Fitting a minibinder to a mussel lectin

The surface covered by this 67-residue minibinder belongs to a C-type lectin from the Unionidae, a family of freshwater mussels. An exposed strand runs through the site, with a helix on one side and charged residues and a loop near the chain's end on the other. Everything said here about structures and binding comes from computed predictions, with nothing measured.

The target sequence, which may be one domain of the lectin: MKNIFAALGQYLTSWTSCSATCGYGTRTRYYYSSYQSEYCNDGCLNGGISRSSQCNCPAGTTGTCCDDILECASNPCQHGGTCIEMINRYNCSCTRRYIGPNCENDLIMEHDSACQFEFNRCFRIFRLHLDWYAAQDFCAKRNGRLAVVDTTEKQYFLETALKTLEIDEDSSEFWIGASSKGSVLQWVTGGTLVNTRWPPGVGAGFHGYGCVALSTHYNFMWTELYCTTNSSYFICEEGVDPIESSLG

The starting binder: MKNKYEIFAEALKEIAKKHGYSVLVKANPSFVLFVFPKPISDKEYKKIQKETLKELRKRLKEQEAAQ

In silico complex, binder last:
């Protein structure tokens, strides 16, 4: 008689632990003279509910044990951005107008800076269409002003900067800080216009429109536009701290 | 020897990165152009600009002393 007490000692044993800590496993017990085996799933993570040895995963989770978190489930990408699942993170592919990790930042404040430290000034070029008064207010709120282009040096500097930025798409205008007071154009600083840059054949002086811009059509020479019915890009001028001591 | 706009461009990239911004910069002997591809508040822009100018003054003095 073969080792019957070993067999009898195992008439009915408790089930073993599931062979898997989550997902499909097996567990066994000795039942009389044979092993019994059954499927088990003892652990669904992240609030998953076990049914028929499978996990029903709540929204935002997946995997056999609901152990994979779907980072895009909260729709984190704003303004039409496309969410891309990554290992333990997501990335947004934003539309052209928006930037940031969740496409939350509107590029409407896009600008370029062109600085000449010899004059302790930077020019900020805003590609935002505003009327002249709104553009002047915009610059003023930033402790600047619409650019006062009262020297040939400033004019050539701005022409060079704008050409370097390749702002030579369809005819575009850039407000500068000259407007009419009566029938006379003045800088926003109150000075008369000197060292002007009107195109050939336009003629000097007030032309009845009231506000002044640089024009790509005229190679960044000046044009006059209506101050409120026209909108344009614009250039703010701001001061910067000197690179040399004020005592020197 | 580097001109002041090249030094500014190098310093700007380093300081902007420290504040969490990349910057596109083009410098020549006459000026510097720069663009922040990510939107930046006026406060943060002015802070980065001020720090960069301070660093520029420092590096110009160091370059001058090495001559």
């Amino acid at each position: 008689m073969k080792n019957i007490f070993a067999a009898l000692g195992q008439y009915l044993t408790s089930w073993t632990s599931c062979s898997a800590t989550c997902g499909y496993g097996t567990r066994t017990r000795y039942y009389y003279s044979s092993y019994q085996s059954e499927y088990c799933n003892d652990g669904c993570l992240n609030g998953g509910i076990s049914r028929s040895s499978q996990c029903n995963c709540p929204a935002g989770t997946t995997g056999t044990c609901c152990d994979d978190i779907l980072e895009c489930a909260s729709n984190p990408c704003q303004h039409g951005g496309t969410c891309i699942e990554m290992i333990n993170r997501y990335n947004c592919s934003c539309t052209r107008r928006y930037i940031g990790p969740n496409c939350e930042n509107d590029l409407i404040m896009e600008h370029d800076s062109a600085c000449q430290f010899e004059f302790n000034r930077c020019f900020r070029i805003f590609r935002l269409h505003l009327d002249w008064y709104a553009a002047q207010d915009f610059c003023a709120k930033r402790n600047g002003r619409l650019a006062v282009v009262d020297t040939t040096e400033k004019q050539y500097f701005l022409e060079t900067a704008l050409k370097t930025l390749e702002i030579d798409e369809d005819s575009s205008e850039f407000w500068i800080g000259a407007s009419s007071k009566g029938s006379v154009l003045q800088w926003v600083t109150g000075g008369t216009l000197v060292n002007t840059r009107w195109p050939p054949g336009v003629g000097a002086g007030f032309h009845g429109y009231g506000c002044v811009a640089l024009s790509t059509h005229y190679n960044f020479m000046w044009t006059e536009l209506y101050c409120t019915t026209n909108s344009s890009y614009f250039i703010c001028e701001e001061g910067v701290d000197p690179i040399e001591s004020s005592l020197g | 020897m580097k001109n002041k706009y090249e030094i500014f461009a190098e310093a700007l990239k380093e300081i902007a990165k420290k504040h969490g911004y990349s910057v596109l910069v083009k410098a020549n002997p006459s000026f510097v152009l720069f663009v922040f591809p990510k939107p930046i508040s006026d406060k943060e822009y002015k802070k980065i600009q001020k720090e960069t100018l301070k660093e520029l003054r420092k590096r110009l003095k160091e370059q001058e002393a090495a001559q």

The binder's second strand pairs with the target's strand, its Val32 and Phe34 making backbone hydrogen bonds to target Cys115 and Ser113. Both binder helices put side chains against target Phe117, and the second also passes target Arg124, Arg142 and Glu238. Each step makes one or more substitutions in the template, meaning the best design so far, and is judged against it.

Is the p.Tyr5Phe variant worse at binding the target than the template? Yes, it is predicted to be worse. Tyr5, in the binder's first helix, rests against target Gln116 and Phe117 and hydrogen bonds to Glu118 and the Phe117 backbone. Phenylalanine, lacking the hydroxyl, keeps only the packing against Phe117, and binder Leu56 loses touch with that residue. A polar group on the ring seems useful here. Tyr5 stays.

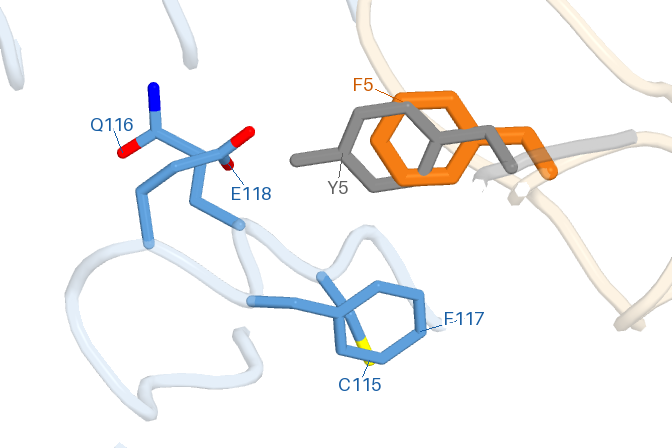
The p.Tyr5Phe substitution beside target Gln116, Phe117 and Glu118, with the old side chain gray, the new one orange and target residues blue. Here and below, any dashes link polar atoms that lie close in one sampled model; the text goes by what most predictions agree on, which may be fewer bonds.

What would you expect p.Lys46Glu + p.Arg57Trp to do to the strength of binding, if anything? Probably weaken it, the prediction says. Both sit in the binder's second helix. Lys46 forms a salt bridge with target Glu238 and a hydrogen bond to the Arg142 backbone, whereas glutamate only grazes Arg142. Tryptophan trades Arg57's hydrogen bond to the target Pro242 backbone for packing against Ser245. Either loss could be responsible, and neither substitution is kept.

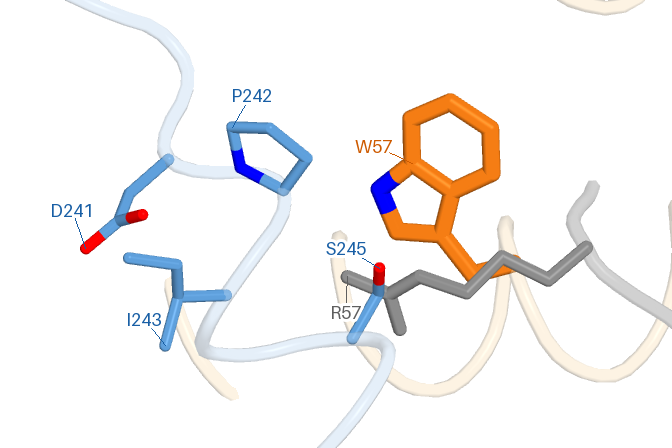
The p.Arg57Trp substitution with target Asp241, Pro242, Ile243 and Ser245.

Should p.Leu56His + p.Arg57Leu be avoided? Yes, predicted binding drops sharply. In the template, Leu56 lies against target Phe117 and Ile243 while Arg57 bonds to the Pro242 backbone. The variant cannot be placed reliably on the target. A polar ring may suit that greasy patch poorly, and a leucine side chain cannot hydrogen bond, but this step does not separate those effects.

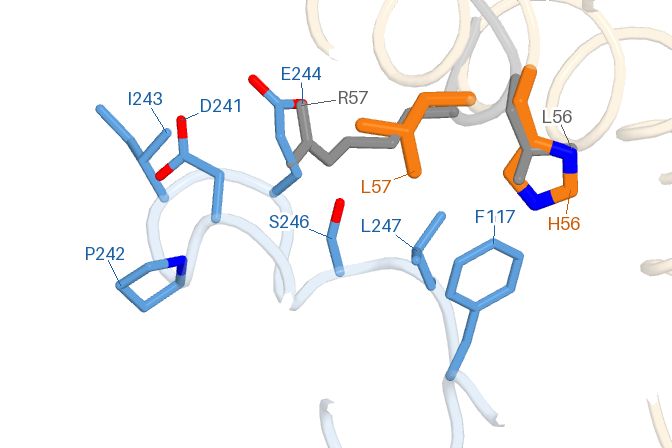
The p.Leu56His + p.Arg57Leu substitutions near target Phe117, Pro242 and Ile243.

Does p.Tyr5Val bind less well than the template? Yes, its modelled binding is weaker. The short valine only brushes target Phe117 and makes none of tyrosine's hydrogen bonds. Elsewhere, binder Leu33 comes away from target Leu165, and binder Leu53 from target Phe117, suggesting that a gap here loosens the wider fit.

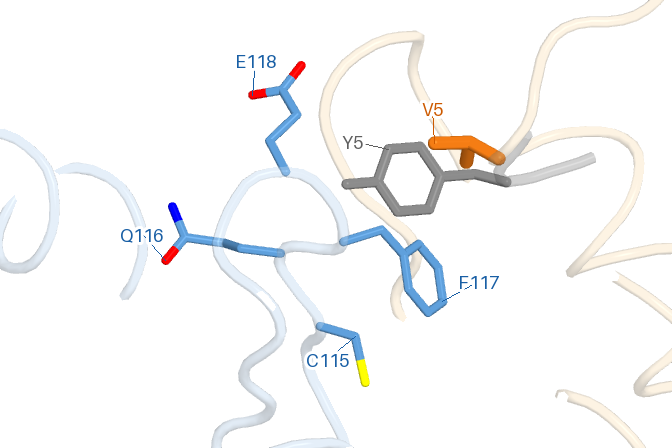
The p.Tyr5Val substitution with target Gln116, Phe117 and Glu118.

How would you expect p.Arg57Lys to affect binding, if at all? It is predicted to weaken it. Lysine preserves the charge but gives up the hydrogen bond to the target Pro242 backbone, bonding to Ser246 and leaning on Leu247 instead. Binder Leu56 also gains contact with target Leu247. These new contacts apparently do not repay the loss of arginine's longer reach and broad hydrogen-bonding tip, and the template keeps Arg57.

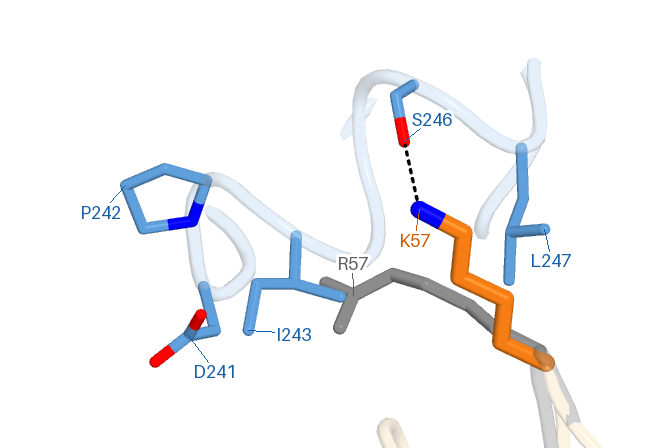
The p.Arg57Lys substitution with target Pro242, Ser246 and Leu247.

Is p.Tyr5Arg one to avoid? Yes, computed binding falls a long way, and no dependable bound arrangement emerges. Arginine can donate hydrogen bonds and might seem a natural partner for target Glu118. Its flexible chain, though, is probably a poor replacement for a ring that packs against target Phe117 while holding a polar group at its backbone.

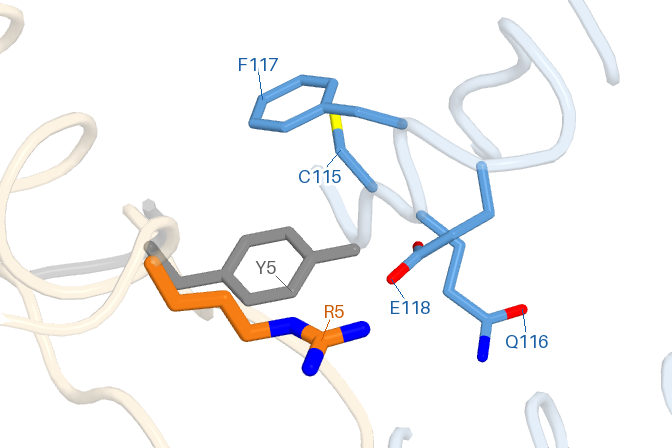
The p.Tyr5Arg variant laid onto the template's pose, with target Gln116, Phe117 and Glu118.

Is the p.Asp42Leu + p.Tyr45His variant a poorer binder than the template? Yes, it is predicted to be far poorer. In the binder's second helix, Asp42 forms salt bridges with target Arg124 and Arg142, while Tyr45 lies against target His111 and Arg124 and hydrogen bonds to Ser113. The variant's position is too uncertain to read contacts from. Leucine removes a complementary charge and histidine shortens the ring's reach, and either could contribute.

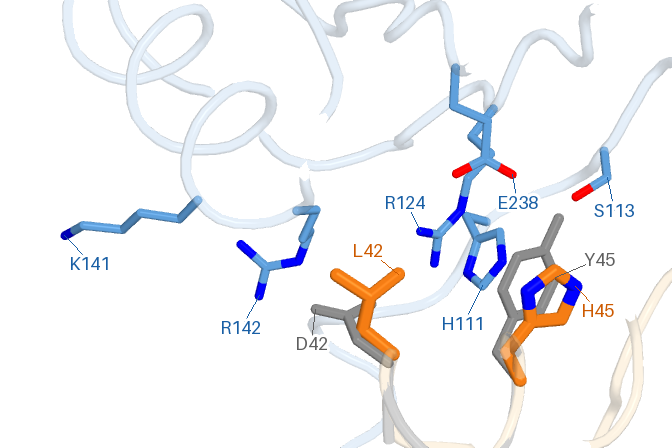
The p.Asp42Leu + p.Tyr45His variant laid onto the template's pose, with target His111, Ser113, Arg124 and Arg142.

What, if anything, would you expect from p.Gln49Asn? Much weaker binding, according to the prediction. Gln49, in the binder's second helix, makes only glancing contact with target Cys122, Glu238 and Val240, yet shortening it by a carbon leaves no trustworthy model of the complex. Those light contacts do not explain so large an effect. The starting design remains the template.

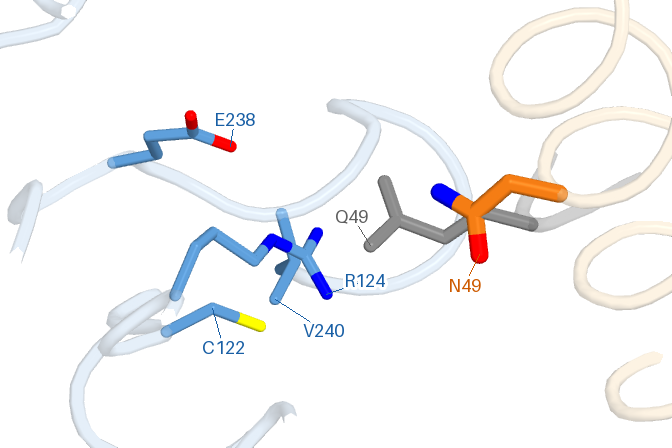
The p.Gln49Asn substitution with target Cys122, Arg124, Glu238 and Val240.

Should p.Leu33Ile be avoided? No, it boosts predicted binding. From the binder's second strand, Leu33 touches target Ala114 along with Ala161, Thr164 and Leu165 of the target helix. Isoleucine keeps the helix contacts and drops Ala114, so added contact is not the explanation. Side chains that branch close to the backbone favor strands, and this one may steady the pairing. Ile33 joins the template.

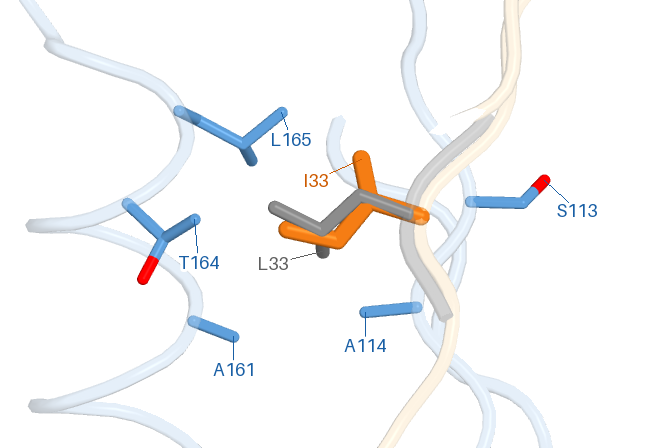
The p.Leu33Ile substitution with target Ala114, Ala161, Thr164 and Leu165.

Is p.Tyr5Trp worse at binding than this new template? Yes, it is computed to be much worse. Tyr5 now hydrogen bonds to target Gln116 and the Phe117 backbone, whereas tryptophan only packs against Phe117. The binder shifts: its Val32 gains contact with target Phe117, but its Lys4 and Leu56 lose theirs, and its Leu53 leaves target Val240. The double ring is probably too bulky for this spot.

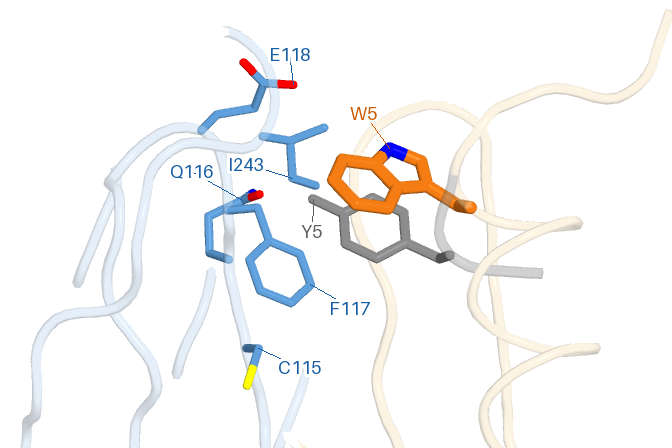
The p.Tyr5Trp substitution with target Gln116, Phe117, Glu118 and Ile243.

What would you expect p.Tyr5His to do to binding? Probably strengthen it, going by the prediction. Histidine gives up the bond to target Gln116 but both packs against Phe117 and hydrogen bonds to its backbone. Binder Val32 gains contact with target Phe117, and binder Ile33 with target Ala114. A compact polar ring may let the neighboring strand settle closer. His5 is carried forward.

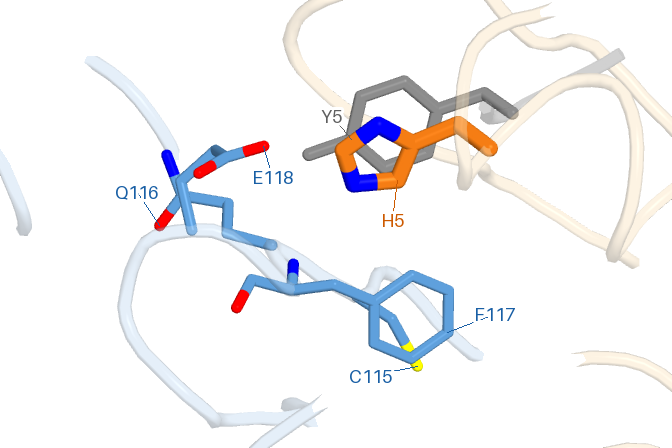
The p.Tyr5His substitution with target Cys115, Gln116, Phe117 and Glu118.

Should a designer steer clear of p.Asp42Leu? Yes, predicted binding drops steeply, with no convincing placement of the binder. Leucine cannot reproduce aspartate's salt bridges to target Arg124 and Arg142. Binder Tyr45 is intact this time, so the substitution is damaging on its own, most likely because these arginines need a negative partner.

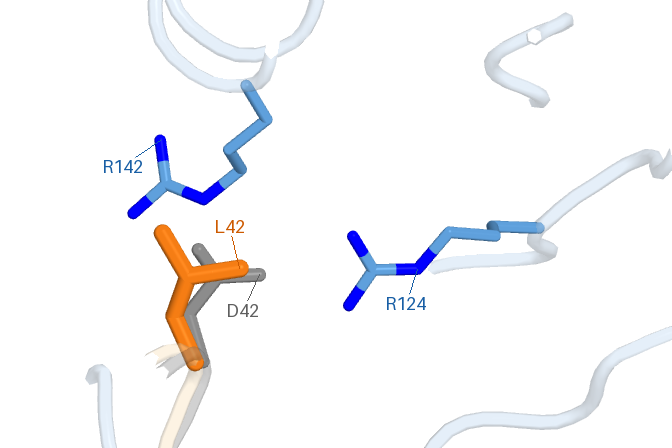
The p.Asp42Leu variant laid onto the template's pose, with target Arg124 and Arg142.

Is the p.Val35Arg variant worse at binding than the template? No, it is predicted to be better. Val35, on the binder's second strand, simply rests against target Asp112. Arginine keeps that contact and adds a salt bridge to it, plus a hydrogen bond to the target Leu165 backbone. These gains seem to outweigh the nearby positive charge of target Arg127 and the loss of binder Val32's contact with target Phe117. Arg35 enters the template.

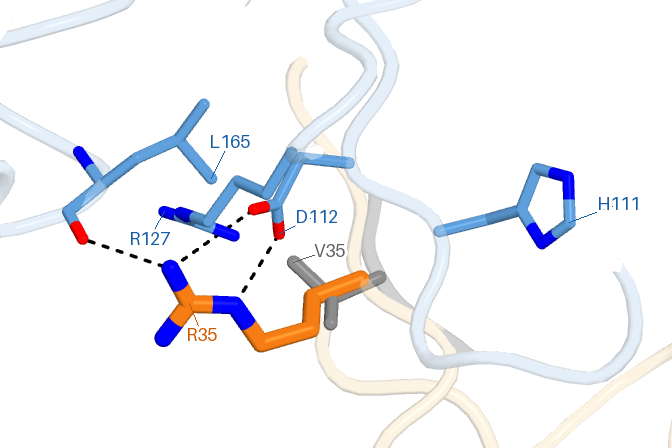
The p.Val35Arg substitution with target Asp112, Arg127 and Leu165.

How do you think p.Phe31Met + p.Asp42Glu would change binding, if at all? The computed answer is that they strengthen it. On the binder's second strand, methionine covers target Phe157 and Thr160 as phenylalanine does, while glutamate keeps the salt bridges to target Arg124 and Arg142. Binder Val32 regains target Phe117, though binder Lys4 lets go of target Ile243 and binder Ser30 loses a hydrogen bond to target Gln116. More flexible side chains may ease the fit, but the contacts offer no clear reason, and neither substitution can be credited alone. Both are kept.

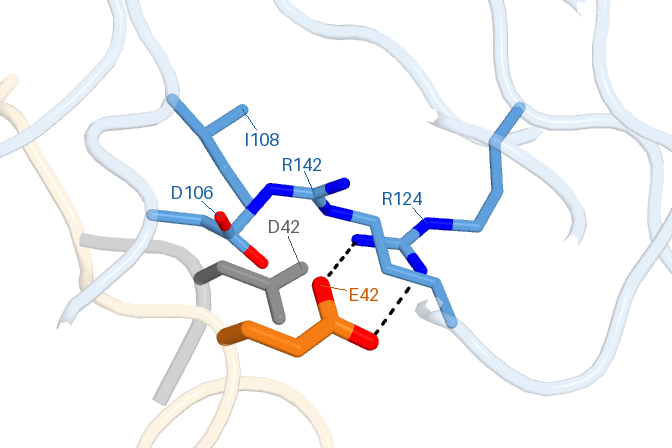
The p.Asp42Glu substitution with target Ile108, Arg124 and Arg142.

Should p.His5Tyr + p.Glu64Ala be avoided? Not necessarily; the pair is predicted to be about neutral. Tyrosine retains histidine's hold on target Phe117, adds packing against Gln116 and Glu118, and hydrogen bonds to Glu118. Binder Lys4 also meets target Ile243. Late in the binder's second helix, Glu64 has no lasting target contact, and alanine just skims target Leu247. The extra contacts bring no clear gain, so the template stands.

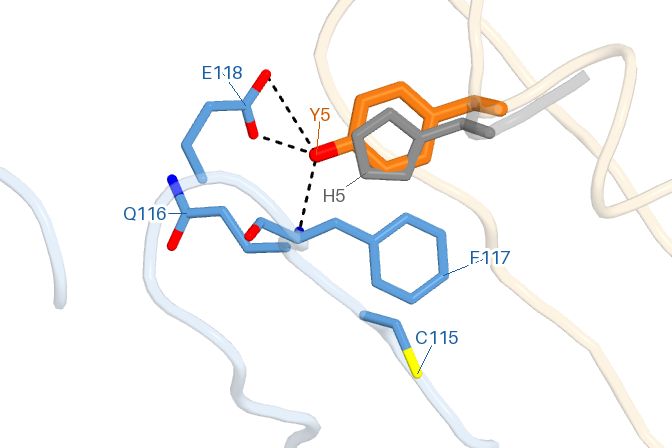
The p.His5Tyr substitution with target Gln116, Phe117 and Glu118.

Is p.Glu64Ala alone worse at binding than the template? No, its predicted binding is roughly equivalent, and Glu64 stays. Neither side chain engages the target consistently. This suggests that tyrosine and histidine at binder position 5 are about equally suitable in this template, and that histidine's earlier advantage depends on its surroundings.

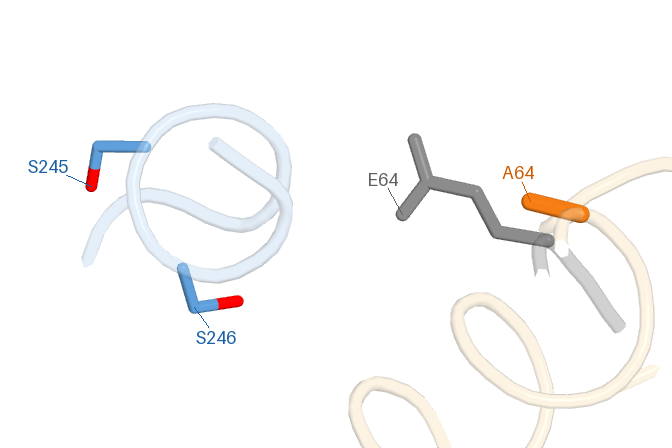
The p.Glu64Ala substitution with target Ser245 and Ser246.

The best design overall carries p.Tyr5His + p.Phe31Met + p.Leu33Ile + p.Val35Arg + p.Asp42Glu. It is predicted to bind far better than the start, with a confidently modelled interface.

Its sequence: MKNKHEIFAEALKEIAKKHGYSVLVKANPSMVIFRFPKPISEKEYKKIQKETLKELRKRLKEQEAAQ

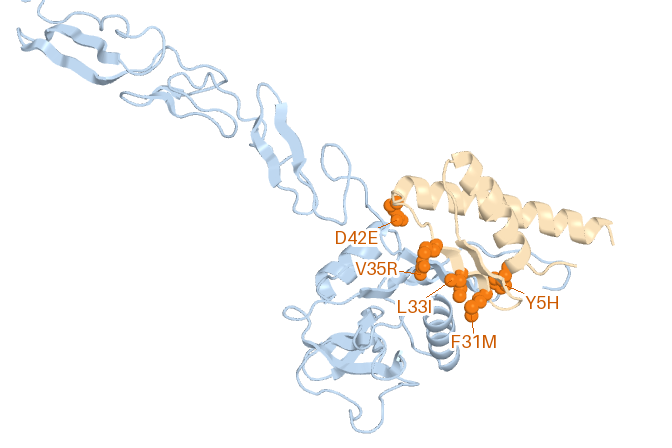
The whole final complex, with the target pale blue, the binder pale orange and side chains that differ from the start as orange spheres.

For this target, the predictions favor a binder strand paired with target Ser113 and Cys115. Along that strand they prefer isoleucine at position 33 against the target helix and arginine at 35 opposite target Asp112, and they accept methionine at 31. Target Phe117 is surrounded by binder residues including Phe8, Val32, Leu53 and Leu56. Beside it, binder position 5 does best with histidine or tyrosine, rings that both pack and hydrogen bond to the target backbone. Phenylalanine and valine fare worse there, and tryptophan and arginine far worse.

On the binder's second helix, the predictions favor an acidic residue at 42 facing target Arg124 and Arg142, glutamine at 49, which hydrogen bonds to target Glu238 in the final design, and arginine at 57 to reach the target loop's backbone. Binder Tyr45, Lys46 and Leu56 look worth keeping, though each is changed only as part of a pair. Leucine at 42 is best avoided, as are the seemingly mild swaps to asparagine at 49 and lysine at 57.